# Side-chain replacements in an antibody Fv designed against a CENP-V/GFA domain protein

The starting design was an antibody Fv directed at a CENP-V/GFA domain-containing protein from Pseudomonadota. When modelled with this target, it did not settle into any reliable position. All structures here were predicted, and every outcome was computed from them rather than measured.

Target sequence: MRGGCLCGAVNYQVSGQVRSVVACHCTQCRKASGHYVAATQVRLECLEIQGNDHLKWYHSSATAKRAFCKICGSQLFWAELESADISIMAGSLDNPTGLQLDRQICTDTKGDYYALPHVKIVDQSSL

Starting design: VH: EVQLQQSGPELVKPGASVKMSCKASGYTAPFVTIHWVKQKPGQGLEWIGFIYIYDGDAKYNEKFKGKATLTSDKSSSTAYMELSSLTSKDSAVYYCARMTRRTRALEYWGQGTTLTVSS VL: DVLMTQTPLSLPVSLGDQASISCRSSQSLVDFDGITLLEWYLQKPGQSPKLLIYKASNRFSGVPDRFSGSGSGTDFTLKISRVEAEDLGVYYCFQTNYFPLTFGGGTKLEIK

This is the structural model for those sequences.
């Protein structure tokens, strides 16, 4: 499984099992992406990145960070500090992904301009 | 059950550098985030920055950029802070502390490392 | 930077009194998910600080129930219902909503 940013300066490969896709409607996700985000998740050890020098990490809180390509702005990753997992923006994956949107979180802060996707709402704190 | 063990006190001359350590032990090492906090004698607490030991990712208080350098060694689960170009203003106790995801607070503290910069 | 203002700077008490310490932030400490990122720490003489209260009102494990935190937004209070000798020391509030993370200036709780 492979993916990367819009301009190609950052690329990645994923080995092993990936989690189903989760949508997050929290205010941070909306401001970071311009909508809601949809993310899969893998073990950190299963993610290989090329073009790290073009990747910018932003500490969105004392416990979480977000990565984007500093050339084209593509949002790529979300990570909790002290987690052995990393979340990958599903839209940055090359097709075919074999993934499905399974569930959504933080719907109480969704934007007012769209209807929710037709998947279950759960109480989950991580992307 | 997580313990943070800091290196011993340091007595150094102005202009030198010093590197102090904070070793994390317990079931979550090296997957720990270590914050560094300064306390001058008889004064309050000041946040320096943090480092995630596993990957060495660090964030600094802008006030301490150029003064403090945070590094880590994941094989020993140890965070390091180097202070450069020391002056008497750097004499303080320096604490390391672990912030956890559950509380989003500094739950565990090291015992402190006393730095004395003396001419 | 978020300014954290503690009052009083010094709080002399008799054992068994109620004590009340105020902390004000220059910006709201409520994050995007509605969580208030305000903590209280106690530093006893010669010791490292210890966590008392996190997320404004939650007591950390092992903290006696005579300690309580309250407040939201910019105005916060730590109360000690019955001060004991072991409660003496300097209390700090701390915010983790904005970088740089900032402490209040401290409140010394001492015997009158």

Residues are numbered sequentially along each chain, not by an antibody scheme, and binder residues are marked VH or VL. Each mutant was made from, and compared with, the best design at that point, called the baseline.

## VH D57H

VH D57H, applied to the starting design, yielded a binder predicted to be looser. The replacement exchanged a negative carboxylate in CDR-H2 for a larger, mostly neutral imidazole ring. Neither design could be placed reliably on the target, so no particular contact explained the loss.

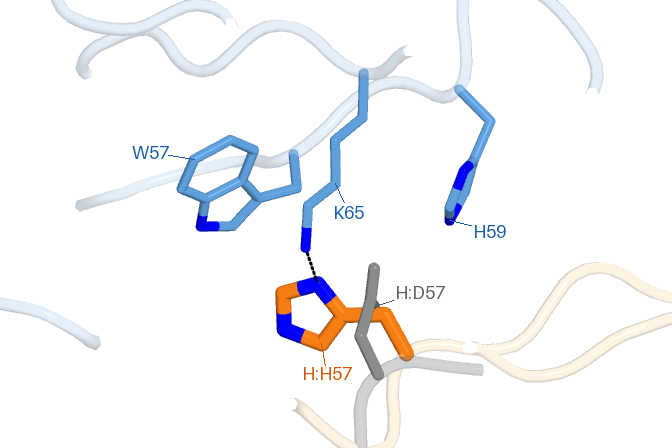
VH D57H near target Trp57, His59 and Lys65, with the old side chain in gray, the new one in orange and target residues in blue. Dashes in these pictures mark polar contacts in a single prediction; the discussion ignores those that don't recur across predictions.

## VH M99R/R101F

The VH M99R/R101F change seemed to hurt predicted binding. Within CDR-H3, it put a positive charge in place of a hydrophobic methionine and an aromatic ring in place of an arginine. The binding mode remained uncertain, and the two effects could not be separated.

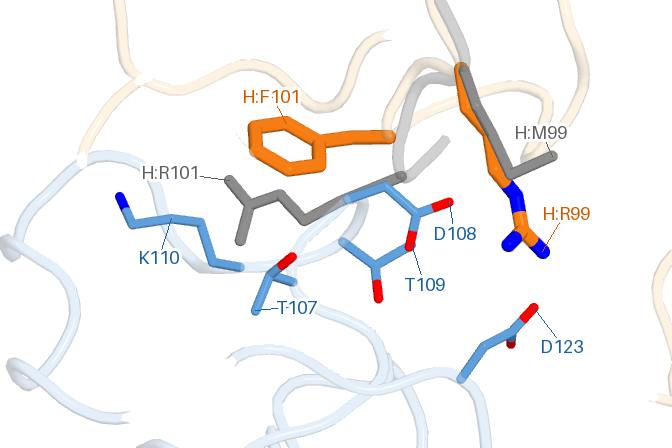
VH M99R/R101F, with the old binder laid onto the new pose, near target Thr107, Asp108, Thr109, Lys110 and Asp123.

## VL F32A/F99Y

Versus the baseline, the VL F32A/F99Y mutant was predicted to be the weaker binder. It removed an aromatic ring from CDR-L1 and added a hydroxyl to one in CDR-L3. Either might have cost hydrophobic packing, but there were no dependable contacts to confirm this.

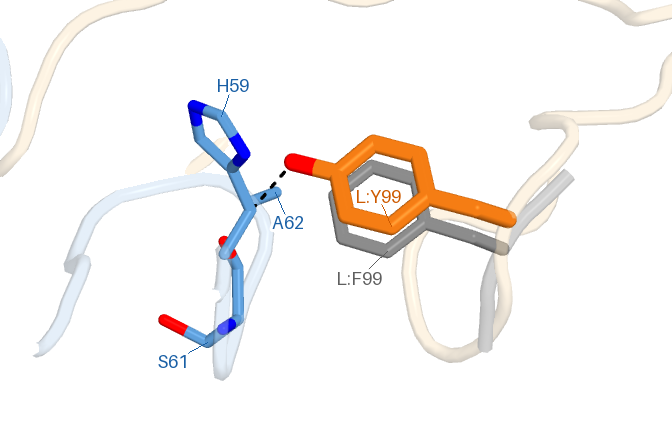
VL F99Y with target His59, Ser61 and Ala62.

## VH R104E

With VH R104E in the binder, the complex was expected to be less stable. The replacement shortened a CDR-H3 side chain and reversed its charge from positive to negative. The Fv again lacked a well-defined position, leaving the structural cause open.

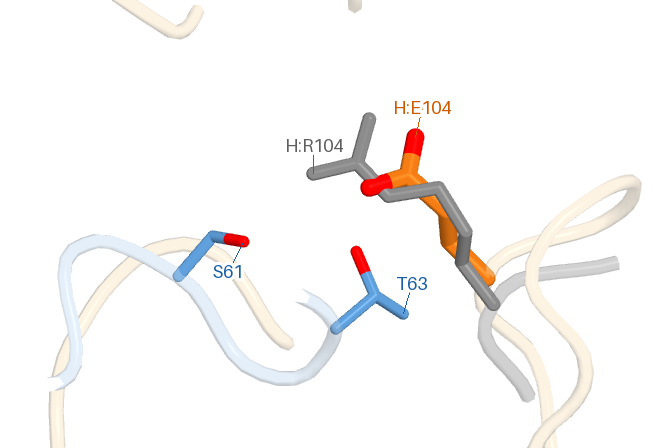
VH R104E beside target Ser61 and Thr63.

## VL F99V

The computed verdict on VL F99V was unfavorable. Valine kept this CDR-L3 position hydrophobic but offered much less surface than phenylalanine. Size or ring shape may therefore have mattered, although the model was too uncertain to show how.

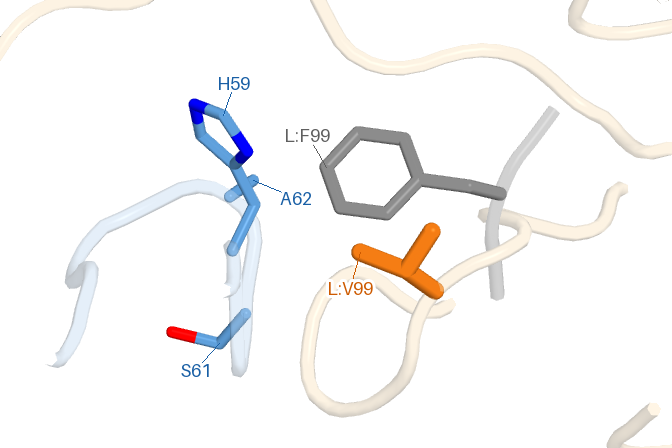
VL F99V with target His59, Ser61 and Ala62.

## VH F50P/Y52L

VH F50P/Y52L gave a binder modelled as looser than the baseline. CDR-H2 lost two aromatic rings and gained a proline, which restricts the backbone and cannot donate a backbone hydrogen bond. Without a trustworthy complex, lost packing could not be distinguished from a distorted loop.

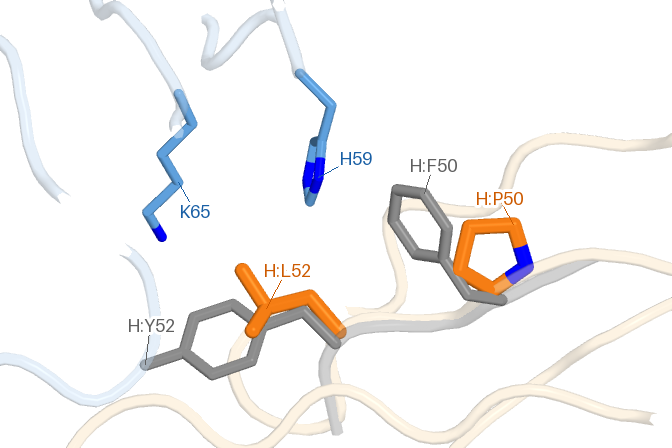
VH F50P/Y52L, with the old binder laid onto the new pose, near target His59 and Lys65.

## VH F31Y/R98V

The VH F31Y/R98V change appeared to weaken predicted binding. It added a hydroxyl in CDR-H1 and replaced a long, positive side chain at the base of CDR-H3 with a short hydrophobic one. No reliable contacts were available to explain the result, and the starting design remained the baseline.

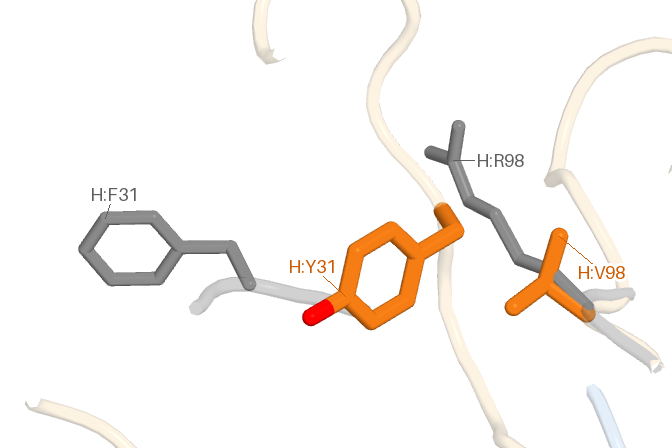
VH F31Y/R98V, with the old binder laid onto the new pose and no target residue close enough to be drawn.

## VH F31Y/VL F32H

Against the baseline, VH F31Y/VL F32H was predicted to be about an equally good binder. This mutant could be placed on the target: VH Tyr31 in CDR-H1 grazed target Glu82, and VL His32 in CDR-L1 rested against target Gln28. The two more polar rings brought no clear advantage, and neither was carried forward.

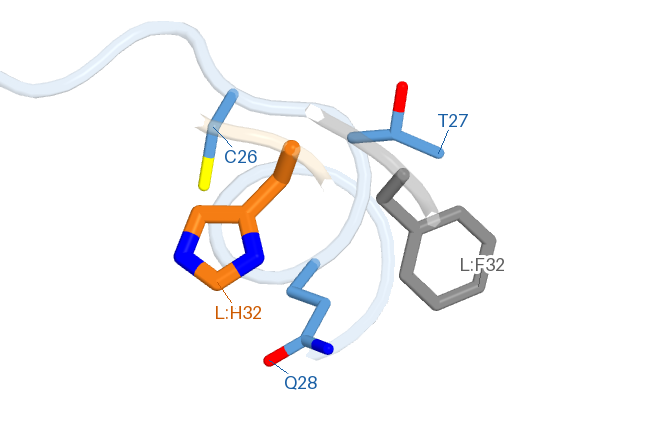
VL F32H with target Cys26, Thr27 and Gln28.

## VH R101N

Once the binder acquired VH R101N, the complex was expected to be more stable. Whereas the baseline had no settled position, the mutant docked with VH Asn101 of CDR-H3 against target Glu80.

Removing a positive charge beside a glutamate would not ordinarily help. One possible reading is that the bulky guanidinium group of arginine fitted poorly here and the smaller amide was easier to accommodate. This mutant became the baseline.

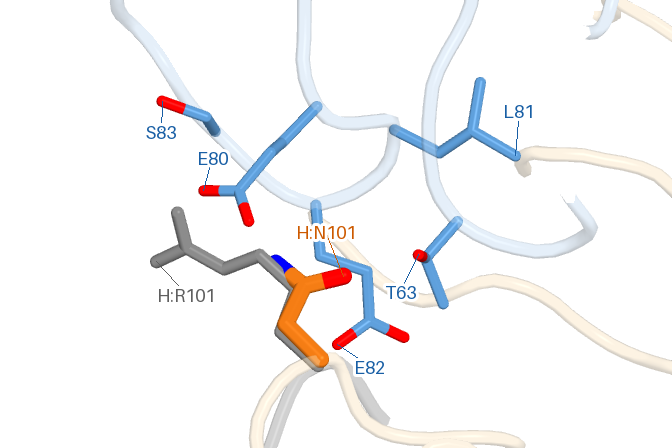
VH R101N among target Thr63, Glu80, Leu81, Glu82 and Ser83.

## VH F31L/VL F32Y

The computed verdict on VH F31L/VL F32Y was favorable. VH Phe31 had only brushed target Glu82, but leucine lay along the target loop formed by Glu82, Ser83 and Ala84. VL Tyr32 did what phenylalanine had done, contacting the helical target residues Thr27 and Gln28 and hydrogen bonding through its own backbone to Thr27.

Neighboring contacts also shifted. VH Tyr52 moved its hydrogen bond from the backbone of target Leu81 to that of Glu82, and VH Asn101 formed one to the Leu81 backbone. VH Tyr54 reached target Leu44, while VH Lys59 lost contact with target His59. The contacts suggested a better fit around VH position 31, though the replacements were not tested separately. Both were carried forward.

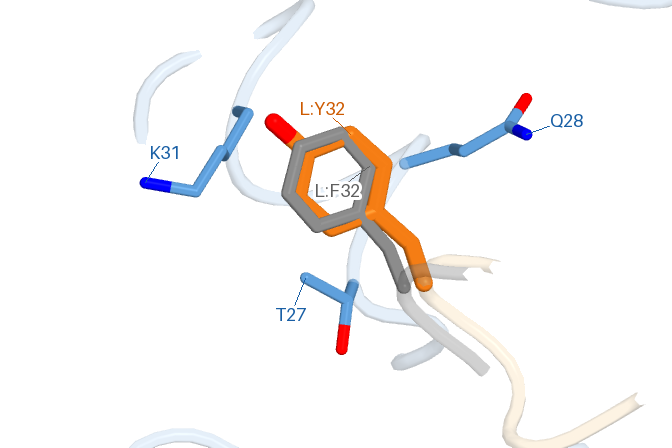
VL F32Y with target Thr27, Gln28 and Lys31.

## VH Y54V/D57G

VH Y54V/D57G yielded a binder predicted to be far looser. In the baseline, VH Tyr54 had leaned on target Leu44, and VH Asp57 had made a hydrogen bond to target His59 and a salt bridge with target Lys65. The mutant no longer had a reliable binding position.

Valine has less reach than tyrosine, and glycine has no side chain to supply either polar interaction, so CDR-H2 probably lost important anchors. The share due to each replacement was unknown, although the earlier D57H result also pointed to a role for the carboxylate. The baseline was kept.

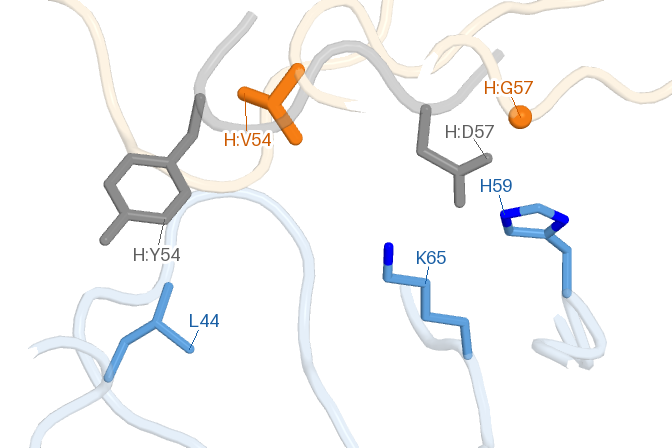
VH Y54V/D57G with target Leu44, His59 and Lys65.

## VH L31K

The VH L31K change seemed to harm predicted binding. Where leucine had covered target Glu82, Ser83 and Ala84, lysine made only glancing contact with Glu82 and formed no salt bridge with it.

The surrounding shifts that had accompanied leucine were also undone. VH Tyr52 returned its hydrogen bond to the backbone of target Leu81, VH Asn101 lost its bond there, VH Tyr54 left target Leu44, and VH Lys59 regained target His59. This position therefore appeared to need close packing more than a complementary charge. Leucine was retained.

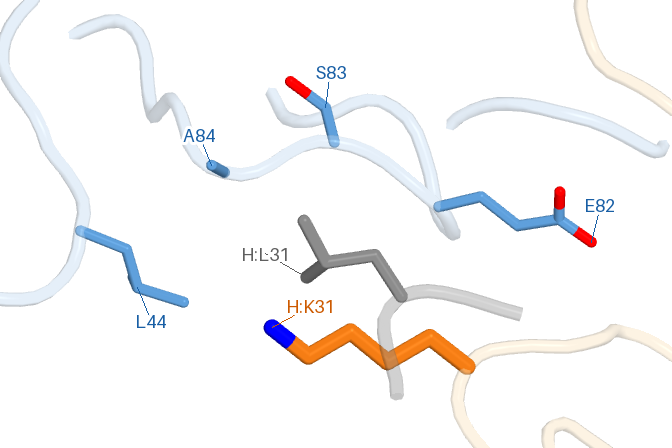
VH L31K with target Leu44, Glu82, Ser83 and Ala84.

## VH Y52W/N101K

Versus the baseline, VH Y52W/N101K was predicted to be a far stronger binder. VH Tyr52 had contacted target Leu81 and Glu82 and hydrogen bonded to the Glu82 backbone. Tryptophan gave up that bond but spread its larger ring over target Thr63, Ala64, Lys65, Ala79, Glu80 and Leu81, spanning two stretches of the chain. VH Lys101 still lay against target Glu80 and now formed a salt bridge with it. The asparagine's hydrogen bond to Leu81 was lost, while the lysine's backbone bonded to Glu82.

Elsewhere, VH Leu31 gained a backbone-to-backbone hydrogen bond with target Glu82, and VH Asp57 came against target Trp57. VH Thr33 traded its packing and hydrogen bond with target Glu82 for contact with Leu81, which VH Phe50 no longer touched.

Broader aromatic packing and charge pairing could both have contributed, and neither was isolated. Since arginine at VH position 101 had fared worse than asparagine, any benefit from lysine presumably depended on its slimmer shape or its new surroundings as well as its charge. This mutant became the baseline.

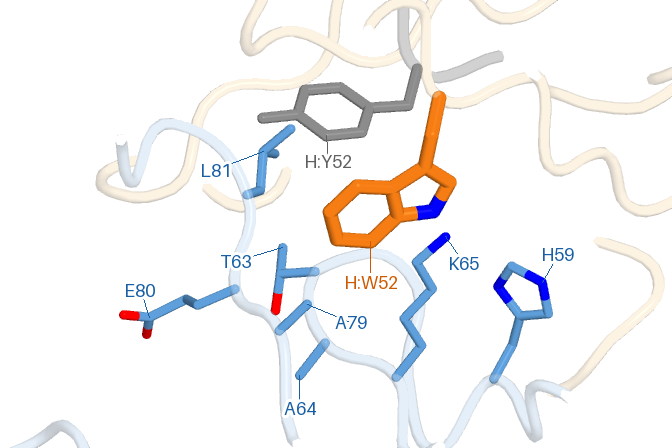
VH Y52W with target His59, Thr63, Ala64, Lys65, Ala79, Glu80 and Leu81.

## VH L31F/R102K

With VH L31F/R102K, the complex was expected to be about as stable as before. VH Phe31 kept the backbone hydrogen bond with target Glu82 and added one with Ser83. It contacted target Leu44, Ala79, Glu80, Leu81 and Ser83, but gave up leucine's packing against Glu82 and Ala84. In CDR-H3, VH Arg102 had made no consistent contact, and lysine only skimmed target Glu82.

Phenylalanine was much more engaged than it had been earlier, suggesting that its fit depended on neighboring residues. The contacts did not explain why the wider footprint brought no gain, and the baseline was kept.

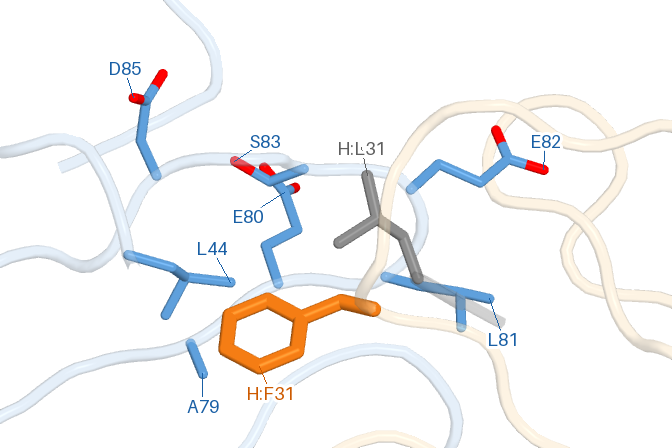
VH L31F with target Leu44, Ala79, Glu80, Leu81, Glu82 and Ser83.

## The best design and what the predictions favored

The best design carried VH F31L/Y52W/R101K and VL F32Y. It had a confidently modelled interface and was predicted to bind far better than the starting design.

Best design: VH: EVQLQQSGPELVKPGASVKMSCKASGYTAPLVTIHWVKQKPGQGLEWIGFIWIYDGDAKYNEKFKGKATLTSDKSSSTAYMELSSLTSKDSAVYYCARMTKRTRALEYWGQGTTLTVSS VL: DVLMTQTPLSLPVSLGDQASISCRSSQSLVDYDGITLLEWYLQKPGQSPKLLIYKASNRFSGVPDRFSGSGSGTDFTLKISRVEAEDLGVYYCFQTNYFPLTFGGGTKLEIK

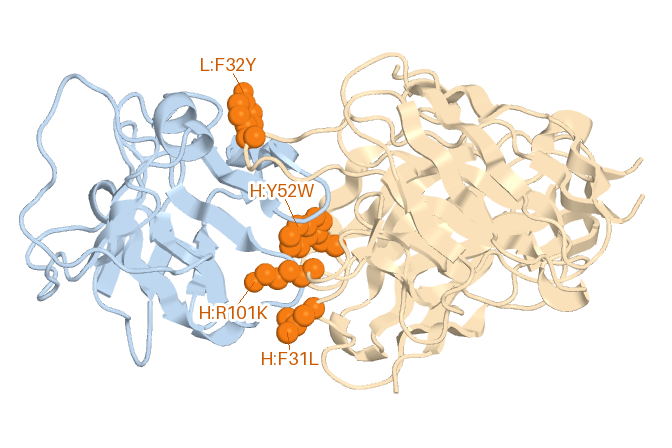
The whole final complex, with the target in pale blue, the binder in pale orange and side chains that differ from the start as orange spheres.

The predictions favored an interface carried mainly by VH, with large or hydrophobic side chains gathered around target Leu81. The broad ring of VH Trp52 covered the target's Thr63–Lys65 and Ala79–Leu81 segments, supported by VH Thr33 and Met99. VH Leu31 followed the target's Glu82–Ala84 loop, and VH Tyr54 met target Leu44. Further aromatic rings extended the surface: VH Phe50 and VL Phe99 at target His59, and VL Tyr32 at target Thr27 and Gln28.

Around this packing, the favored design matched charges locally. Acidic VH Asp55 and Asp57 paired with target Lys65, while basic VH Arg98 and Lys101 paired with target Glu82 and Glu80, respectively.

The predictions argued against removing the carboxylate at VH position 57, reversing the charge of VH Arg104, or shrinking VL Phe99 to valine. Paired replacements that stripped rings from CDR-H2 or removed VH Arg98 also fared poorly. Positive charge near the target's glutamates was not sufficient in itself, as lysine at VH position 31 and arginine at VH position 101 showed. Overall, the predictions favored close nonpolar packing, with charged side chains only where they could fit and reach a partner.